# Side-chain replacements in a nanobody against an ArsR/SmtB regulator

The nanobody covers a surface of helices, a connecting loop and strands on a metalloregulator ArsR/SmtB family transcription factor from Cytophagaceae. All structures and binding effects described here are computed, not measured.

Target sequence: MEDEKRVERAAYVLKAVAHPLRIKIIQMLDEHRELNVSTIYKNLNAEQSLISHHLINMRDKGILDIRRSGKNIYYFLVDNAMSEVITCIYKSKVLS

Starting nanobody: EVQLVESGGGLVQAGGSLRLSCVASGITISDKNLAWYRQPPGNERDWVATISKRMILYADSVKGRFTVSRDNAKNTLYLQMNSLEPEDTATYYCWDVKRDIWGQGTLVTVSS

Numbering is sequential along each chain, with no antibody scheme applied. The binder's CDR loops mainly face target M28 to L35, while its framework reaches target E34 to K42 and the strands around S69 and Y74. Each variant is built on and compared with the incumbent, the best design so far.

## S to R at position 52, Y to T at position 58

Applied to the starting design, S to R at position 52 with Y to T at position 58 is predicted to disfavor binding. In CDR2, S52 hydrogen-bonds to target E31, and Y58 only grazes target T39. The variant has no reliable pose. Arginine complements glutamate in charge but may be too long for this close approach.

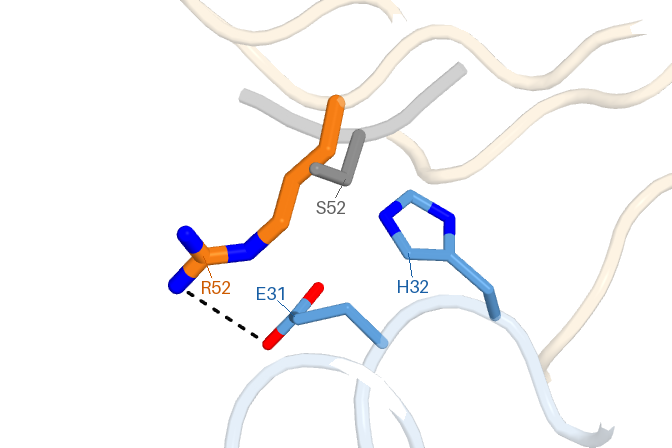
S to R at position 52 near target E31 and H32, with the old side chain gray, the new one orange and target residues blue. Here and below, any dashes link polar atoms that lie close in one sampled model; a bond that most other predictions lack is treated as absent in the text.

## R to H at position 54, L to Y at position 57

R to H at position 54 with L to Y at position 57 is predicted to reduce affinity. Binder R54 forms a salt bridge with target E31, and L57, also in CDR2, lies against target H32, L35, T39 and N43. No dependable pose emerges. Histidine probably forfeits the charge pair, and tyrosine may crowd the leucine site.

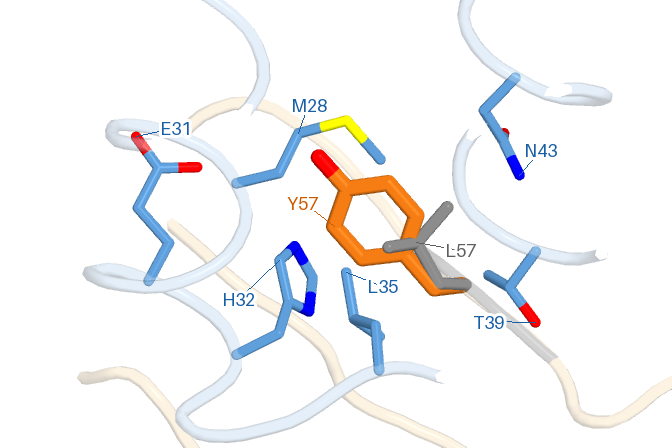
L to Y at position 57, overlaid on the earlier pose, with target M28, E31, H32, L35, T39 and N43.

## S to Q at position 52, M to W at position 55

By computation, S to Q at position 52 with M to W at position 55 weakens binding. The binder's S52 bonds to target E31, and its M55 rests on target M28. Both CDR2 side chains grow, which may explain why the variant cannot be placed with confidence.

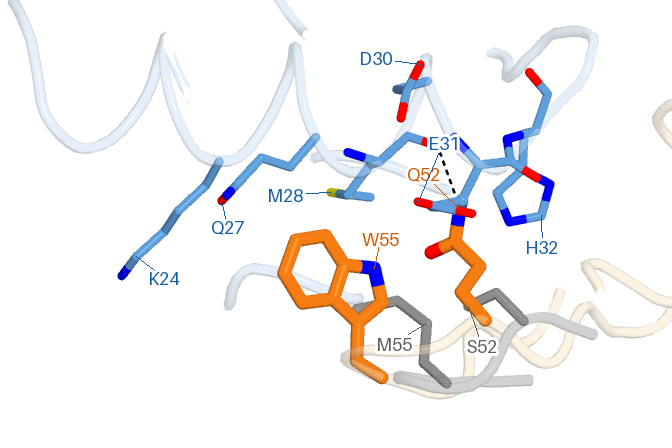
M to W at position 55 and S to Q at position 52, with target K24, Q27, M28, D30, E31 and H32.

## S to T at position 52, M to T at position 55

With S to T at position 52 and M to T at position 55, the binder is expected to grip the target better. T52 touches target E31 without serine's hydrogen bond, and T55 trades methionine's contact with target M28 for a hydrogen bond to target H32. Binder W47 gains a backbone hydrogen bond to target Y74, while L57 leaves target T39. Compact polar side chains may suit this polar helix, though neither is tested alone. This variant becomes the incumbent.

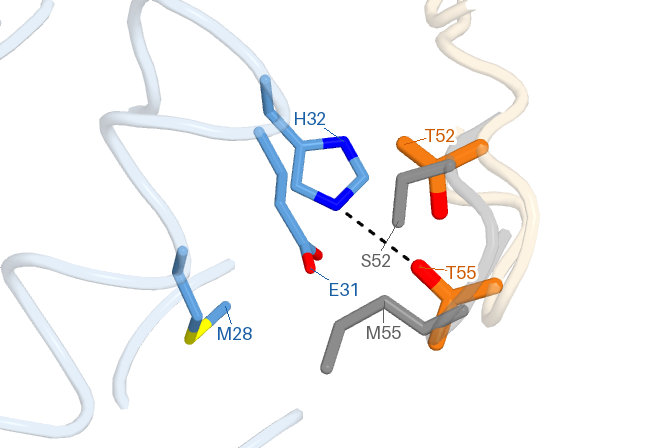
M to T at position 55 and S to T at position 52, with target M28, E31 and H32.

## T to L at position 52, L to H at position 57

The predicted binding call for T to L at position 52 with L to H at position 57 is a large loss. In the incumbent, T52 meets target E31 and L57 meets target H32 and L35. The variant's placement is uncertain. It puts nonpolar bulk beside a carboxylate and a polar ring beside a leucine, both plausible mismatches.

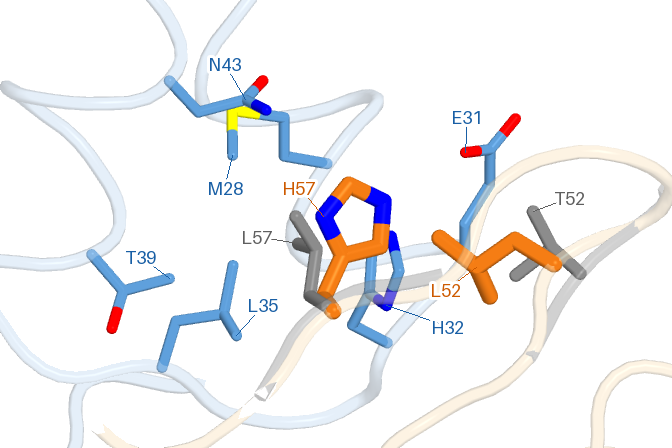
L to H at position 57 and T to L at position 52, overlaid on the earlier pose, near target M28, E31, H32, L35, T39 and N43.

## L to F at position 57, V to L at position 97

The modelled interaction suffers greatly with L to F at position 57 and V to L at position 97. Binder L57 sits against target H32 and L35, and V97 in CDR3 against target R33. Both positions stay hydrophobic, so shape may be at fault, but without a credible pose the cause is unresolved.

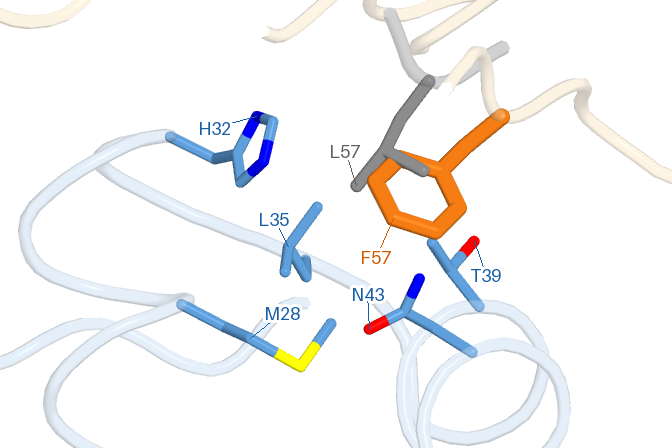
L to F at position 57, with target M28, H32, L35, T39 and N43.

## T to R at position 50, L to N at position 57

Applied to the incumbent, T to R at position 50 with L to N at position 57 is predicted to disfavor binding strongly. Binder T50 in CDR2 and L57 both touch target H32, and the variant finds no settled pose. Arginine may overfill this space, while asparagine offers little nonpolar surface to target L35.

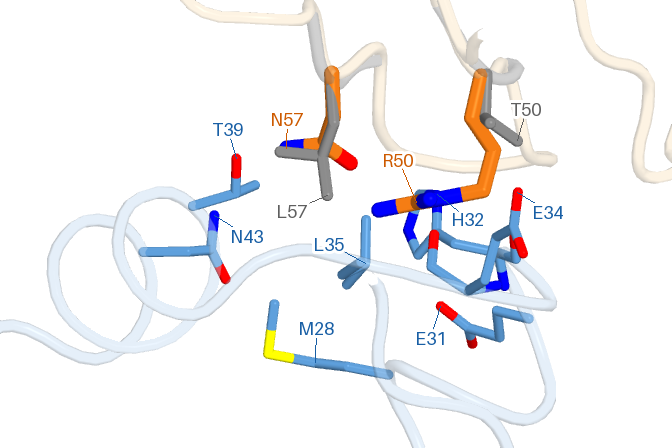
T to R at position 50 and L to N at position 57, overlaid on the earlier pose, near target M28, E31, H32, E34, L35, T39 and N43.

## N to D at position 33, D to E at position 100

N to D at position 33 with D to E at position 100 is predicted to roughly preserve affinity. In CDR1, D33 still touches target E31 but lacks asparagine's hydrogen bond to its backbone. In CDR3, D100 only brushes target R33, and E100 makes no lasting contact. The lost hydrogen bond appears dispensable here. The incumbent stays.

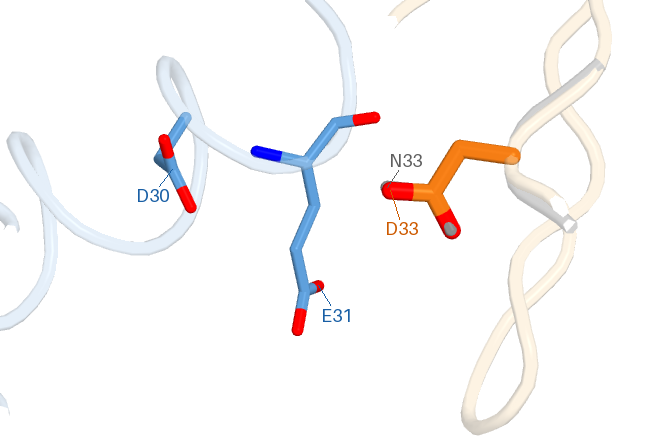
N to D at position 33, with target D30 and E31.

## N to R at position 33, L to K at position 57

By computation, N to R at position 33 with L to K at position 57 greatly weakens binding. Long, positive side chains replace the binder's N33 against target E31 and its L57 against target H32 and L35. No trustworthy pose results, suggesting that nearby acidic residues do not compensate for poor fit.

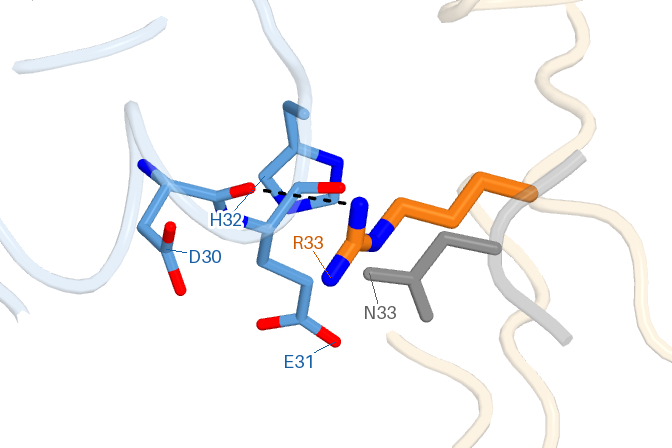
N to R at position 33, with target D30, E31 and H32.

## L to V at position 57, Y to D at position 58

With L to V at position 57 and Y to D at position 58, the binder is expected to grip the target worse. The pose is again uncertain. Valine may fall short of target H32 and L35, which leucine reaches. Binder Y58 scarcely meets target T39 but could support the nanobody's own structure.

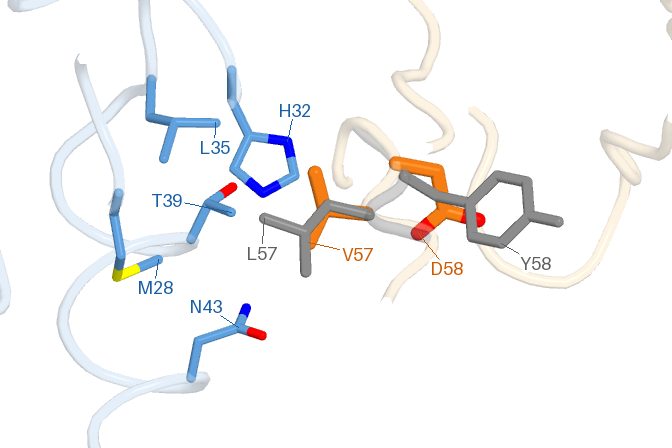
L to V at position 57 and Y to D at position 58, with target M28, H32, L35, T39 and N43.

## L to N at position 57, V to L at position 97

The predicted call for L to N at position 57 with V to L at position 97 is a large loss. The incumbent's L57 contacts target H32 and L35, and its V97 contacts target R33; the variant has no reliable placement. Each replacement has already appeared in a losing pair, but the recurrence of position 57 suggests that its leucine matters.

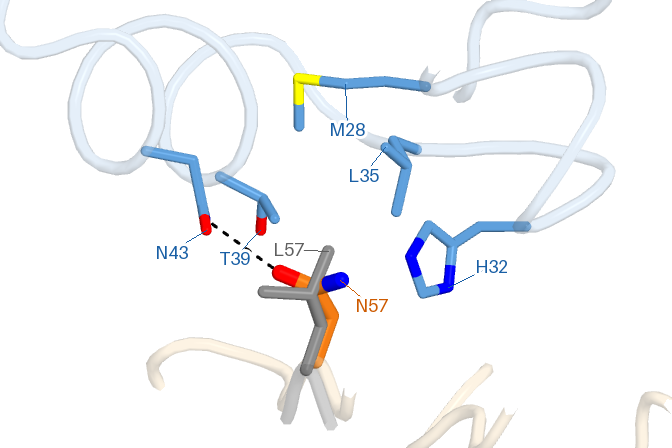
L to N at position 57, with target M28, H32, L35, T39 and N43.

## R to G at position 54, T to Q at position 55

The modelled interaction is essentially unaffected by R to G at position 54 with T to Q at position 55. Glycine gives up the salt bridge to target E31, while Q55 retains threonine's hydrogen bond to target H32. The charge pair may contribute little, as is common at exposed sites. The incumbent is kept.

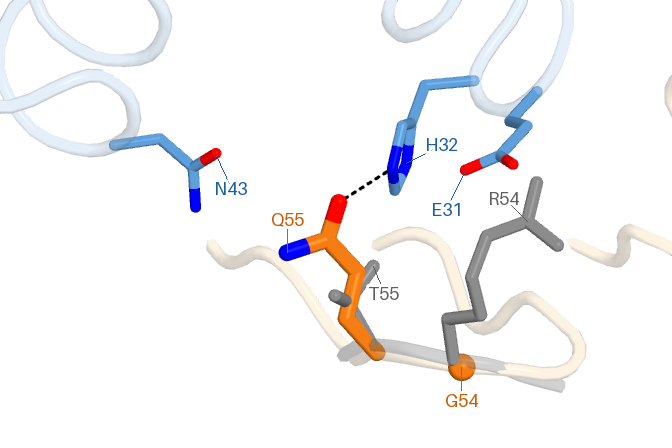
T to Q at position 55 and R to G at position 54, with target E31, H32 and N43.

## T to L at position 50, V to K at position 97

Applied to the incumbent, T to L at position 50 with V to K at position 97 is predicted to disfavor binding strongly. Binder T50 adjoins target H32, and V97 adjoins target R33. The variant yields no convincing pose. Leucine cannot hydrogen-bond to the histidine through its side chain, and lysine may repel the arginine.

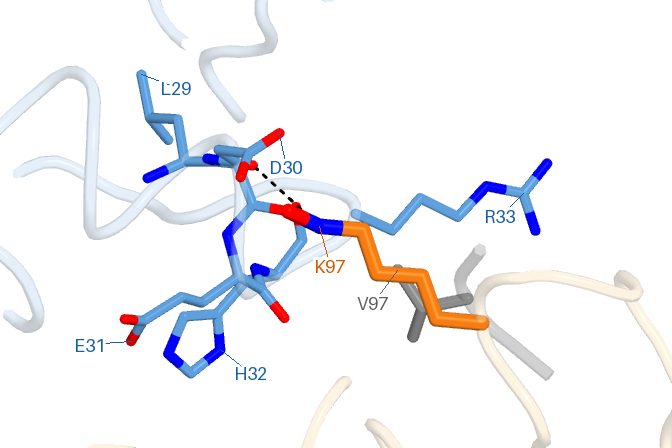
V to K at position 97, with target L29, D30, E31, H32 and R33.

## T to N at position 50, V to L at position 97

T to N at position 50 with V to L at position 97 is predicted to enhance affinity greatly. Where threonine simply touches target H32, N50 hydrogen-bonds to its side chain and backbone. L97 extends valine's contact with target R33 to H32 and forms a backbone hydrogen bond to R33. Binder T52 gains a hydrogen bond to target E31 and R54 packs against it, while N33 loses its packing there and T55 its bond to target H32.

The pair appears to hold the target's helix end and loop through complementary polar and nonpolar contacts, though the credit cannot be divided. The result also points to position 57 as the likelier liability in the earlier L97 variants. This variant becomes the incumbent.

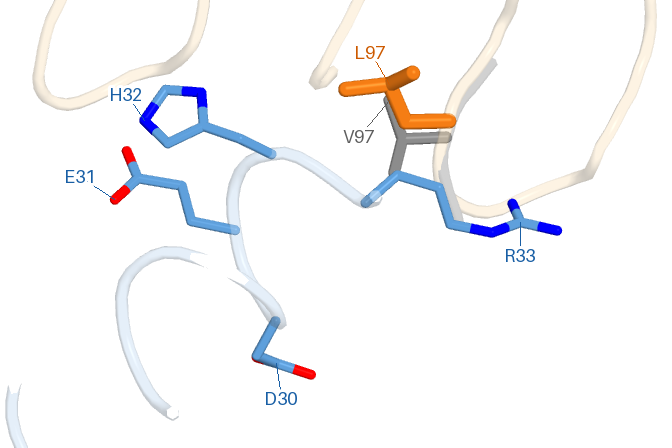
V to L at position 97, with target D30, E31, H32 and R33.

## T to Q at position 55, L to V at position 97

By computation, T to Q at position 55 with L to V at position 97 greatly weakens binding. T55 only skims target E31 and H32, whereas Q55 hydrogen-bonds to target N43. V97 keeps contact with target R33 but loses the backbone bond and the reach to H32, and binder R54 stops packing against target E31. Because Q55 is tolerated in an earlier pair, the shorter residue at 97 is the likelier cause.

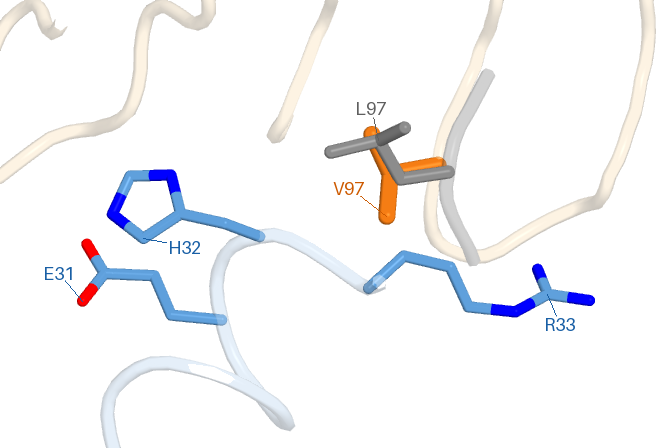
L to V at position 97, with target E31, H32 and R33.

## T to S at position 52, L to V at position 97

With T to S at position 52 and L to V at position 97, the binder is expected to grip the target far worse. These reversions trim T52 against target E31 and L97 against target H32 and R33, leaving no well-defined pose. A second large loss with valine supports a role for leucine's reach, although serine may contribute.

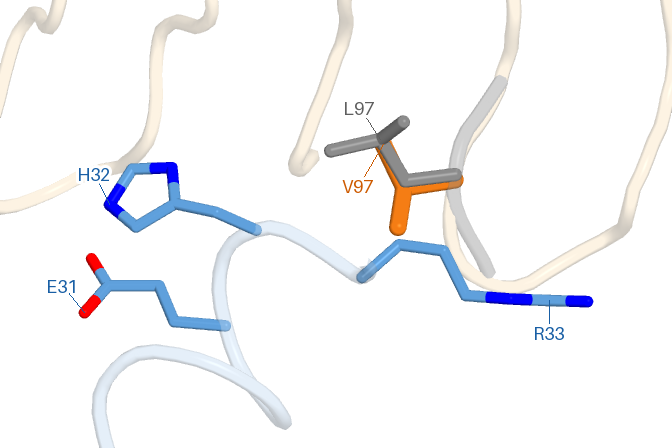
L to V at position 97, with target E31, H32 and R33.

## N to Y at position 33, T to V at position 52

The predicted call for N to Y at position 33 with T to V at position 52 is a large loss. Binder N33 and T52 both hydrogen-bond to target E31, N33 through the glutamate's backbone. The variant cannot be positioned reliably. Valine keeps threonine's shape without its hydroxyl, and tyrosine may be too bulky.

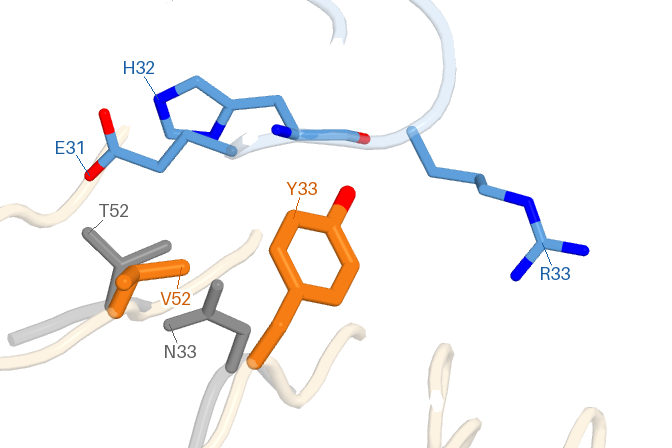
T to V at position 52 and N to Y at position 33, overlaid on the earlier pose, with target E31, H32 and R33.

## The resulting design

The best design carries T to N at position 50, S to T at position 52, M to T at position 55 and V to L at position 97. It is predicted to bind far better than the start, with moderate confidence in the modelled interface.

Final nanobody: EVQLVESGGGLVQAGGSLRLSCVASGITISDKNLAWYRQPPGNERDWVANITKRTILYADSVKGRFTVSRDNAKNTLYLQMNSLEPEDTATYYCWDLKRDIWGQGTLVTVSS

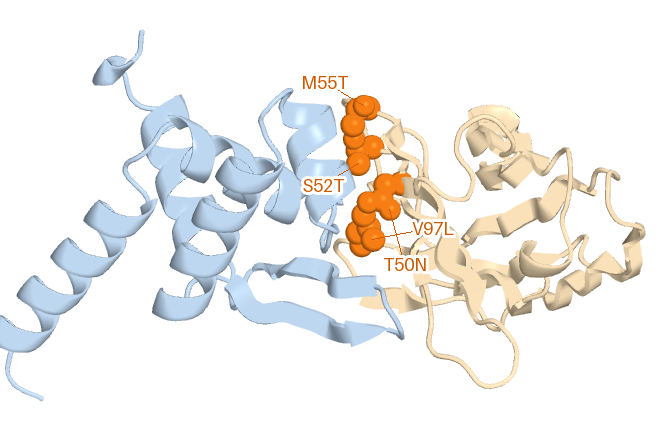
The whole final complex, with the target pale blue, the binder pale orange and side chains that differ from the start as orange spheres.

## What the target wants from a binder

The predictions favor a close fit around target E31, H32 and R33, although every inference rests on paired replacements. They favor an amide at binder position 50 to hydrogen-bond with H32, a small hydroxyl side chain at 52 beside E31, and leucine at 97 spanning H32 and R33. Leucine is also favored at 57, against H32, since every variant replacing it fares worse. Position 33 tolerates asparagine or aspartate, and 54 and 55 appear more permissive, with threonine retained at 55.

Unchanged binder residues complete the modelled interface. W95 lies against target R33, and D100 forms a salt bridge with it. In the framework, Y37 bonds to target E34, W47 covers target L35, T39 and Y74, D60 engages target S38 and K42, and E44 to D46 meet the strands around target S69.

The predictions argue against bulky side chains at 33 and 52, arginine or leucine at 50, valine or lysine at 97, and adding long, positive residues merely because the target has acidic ones nearby.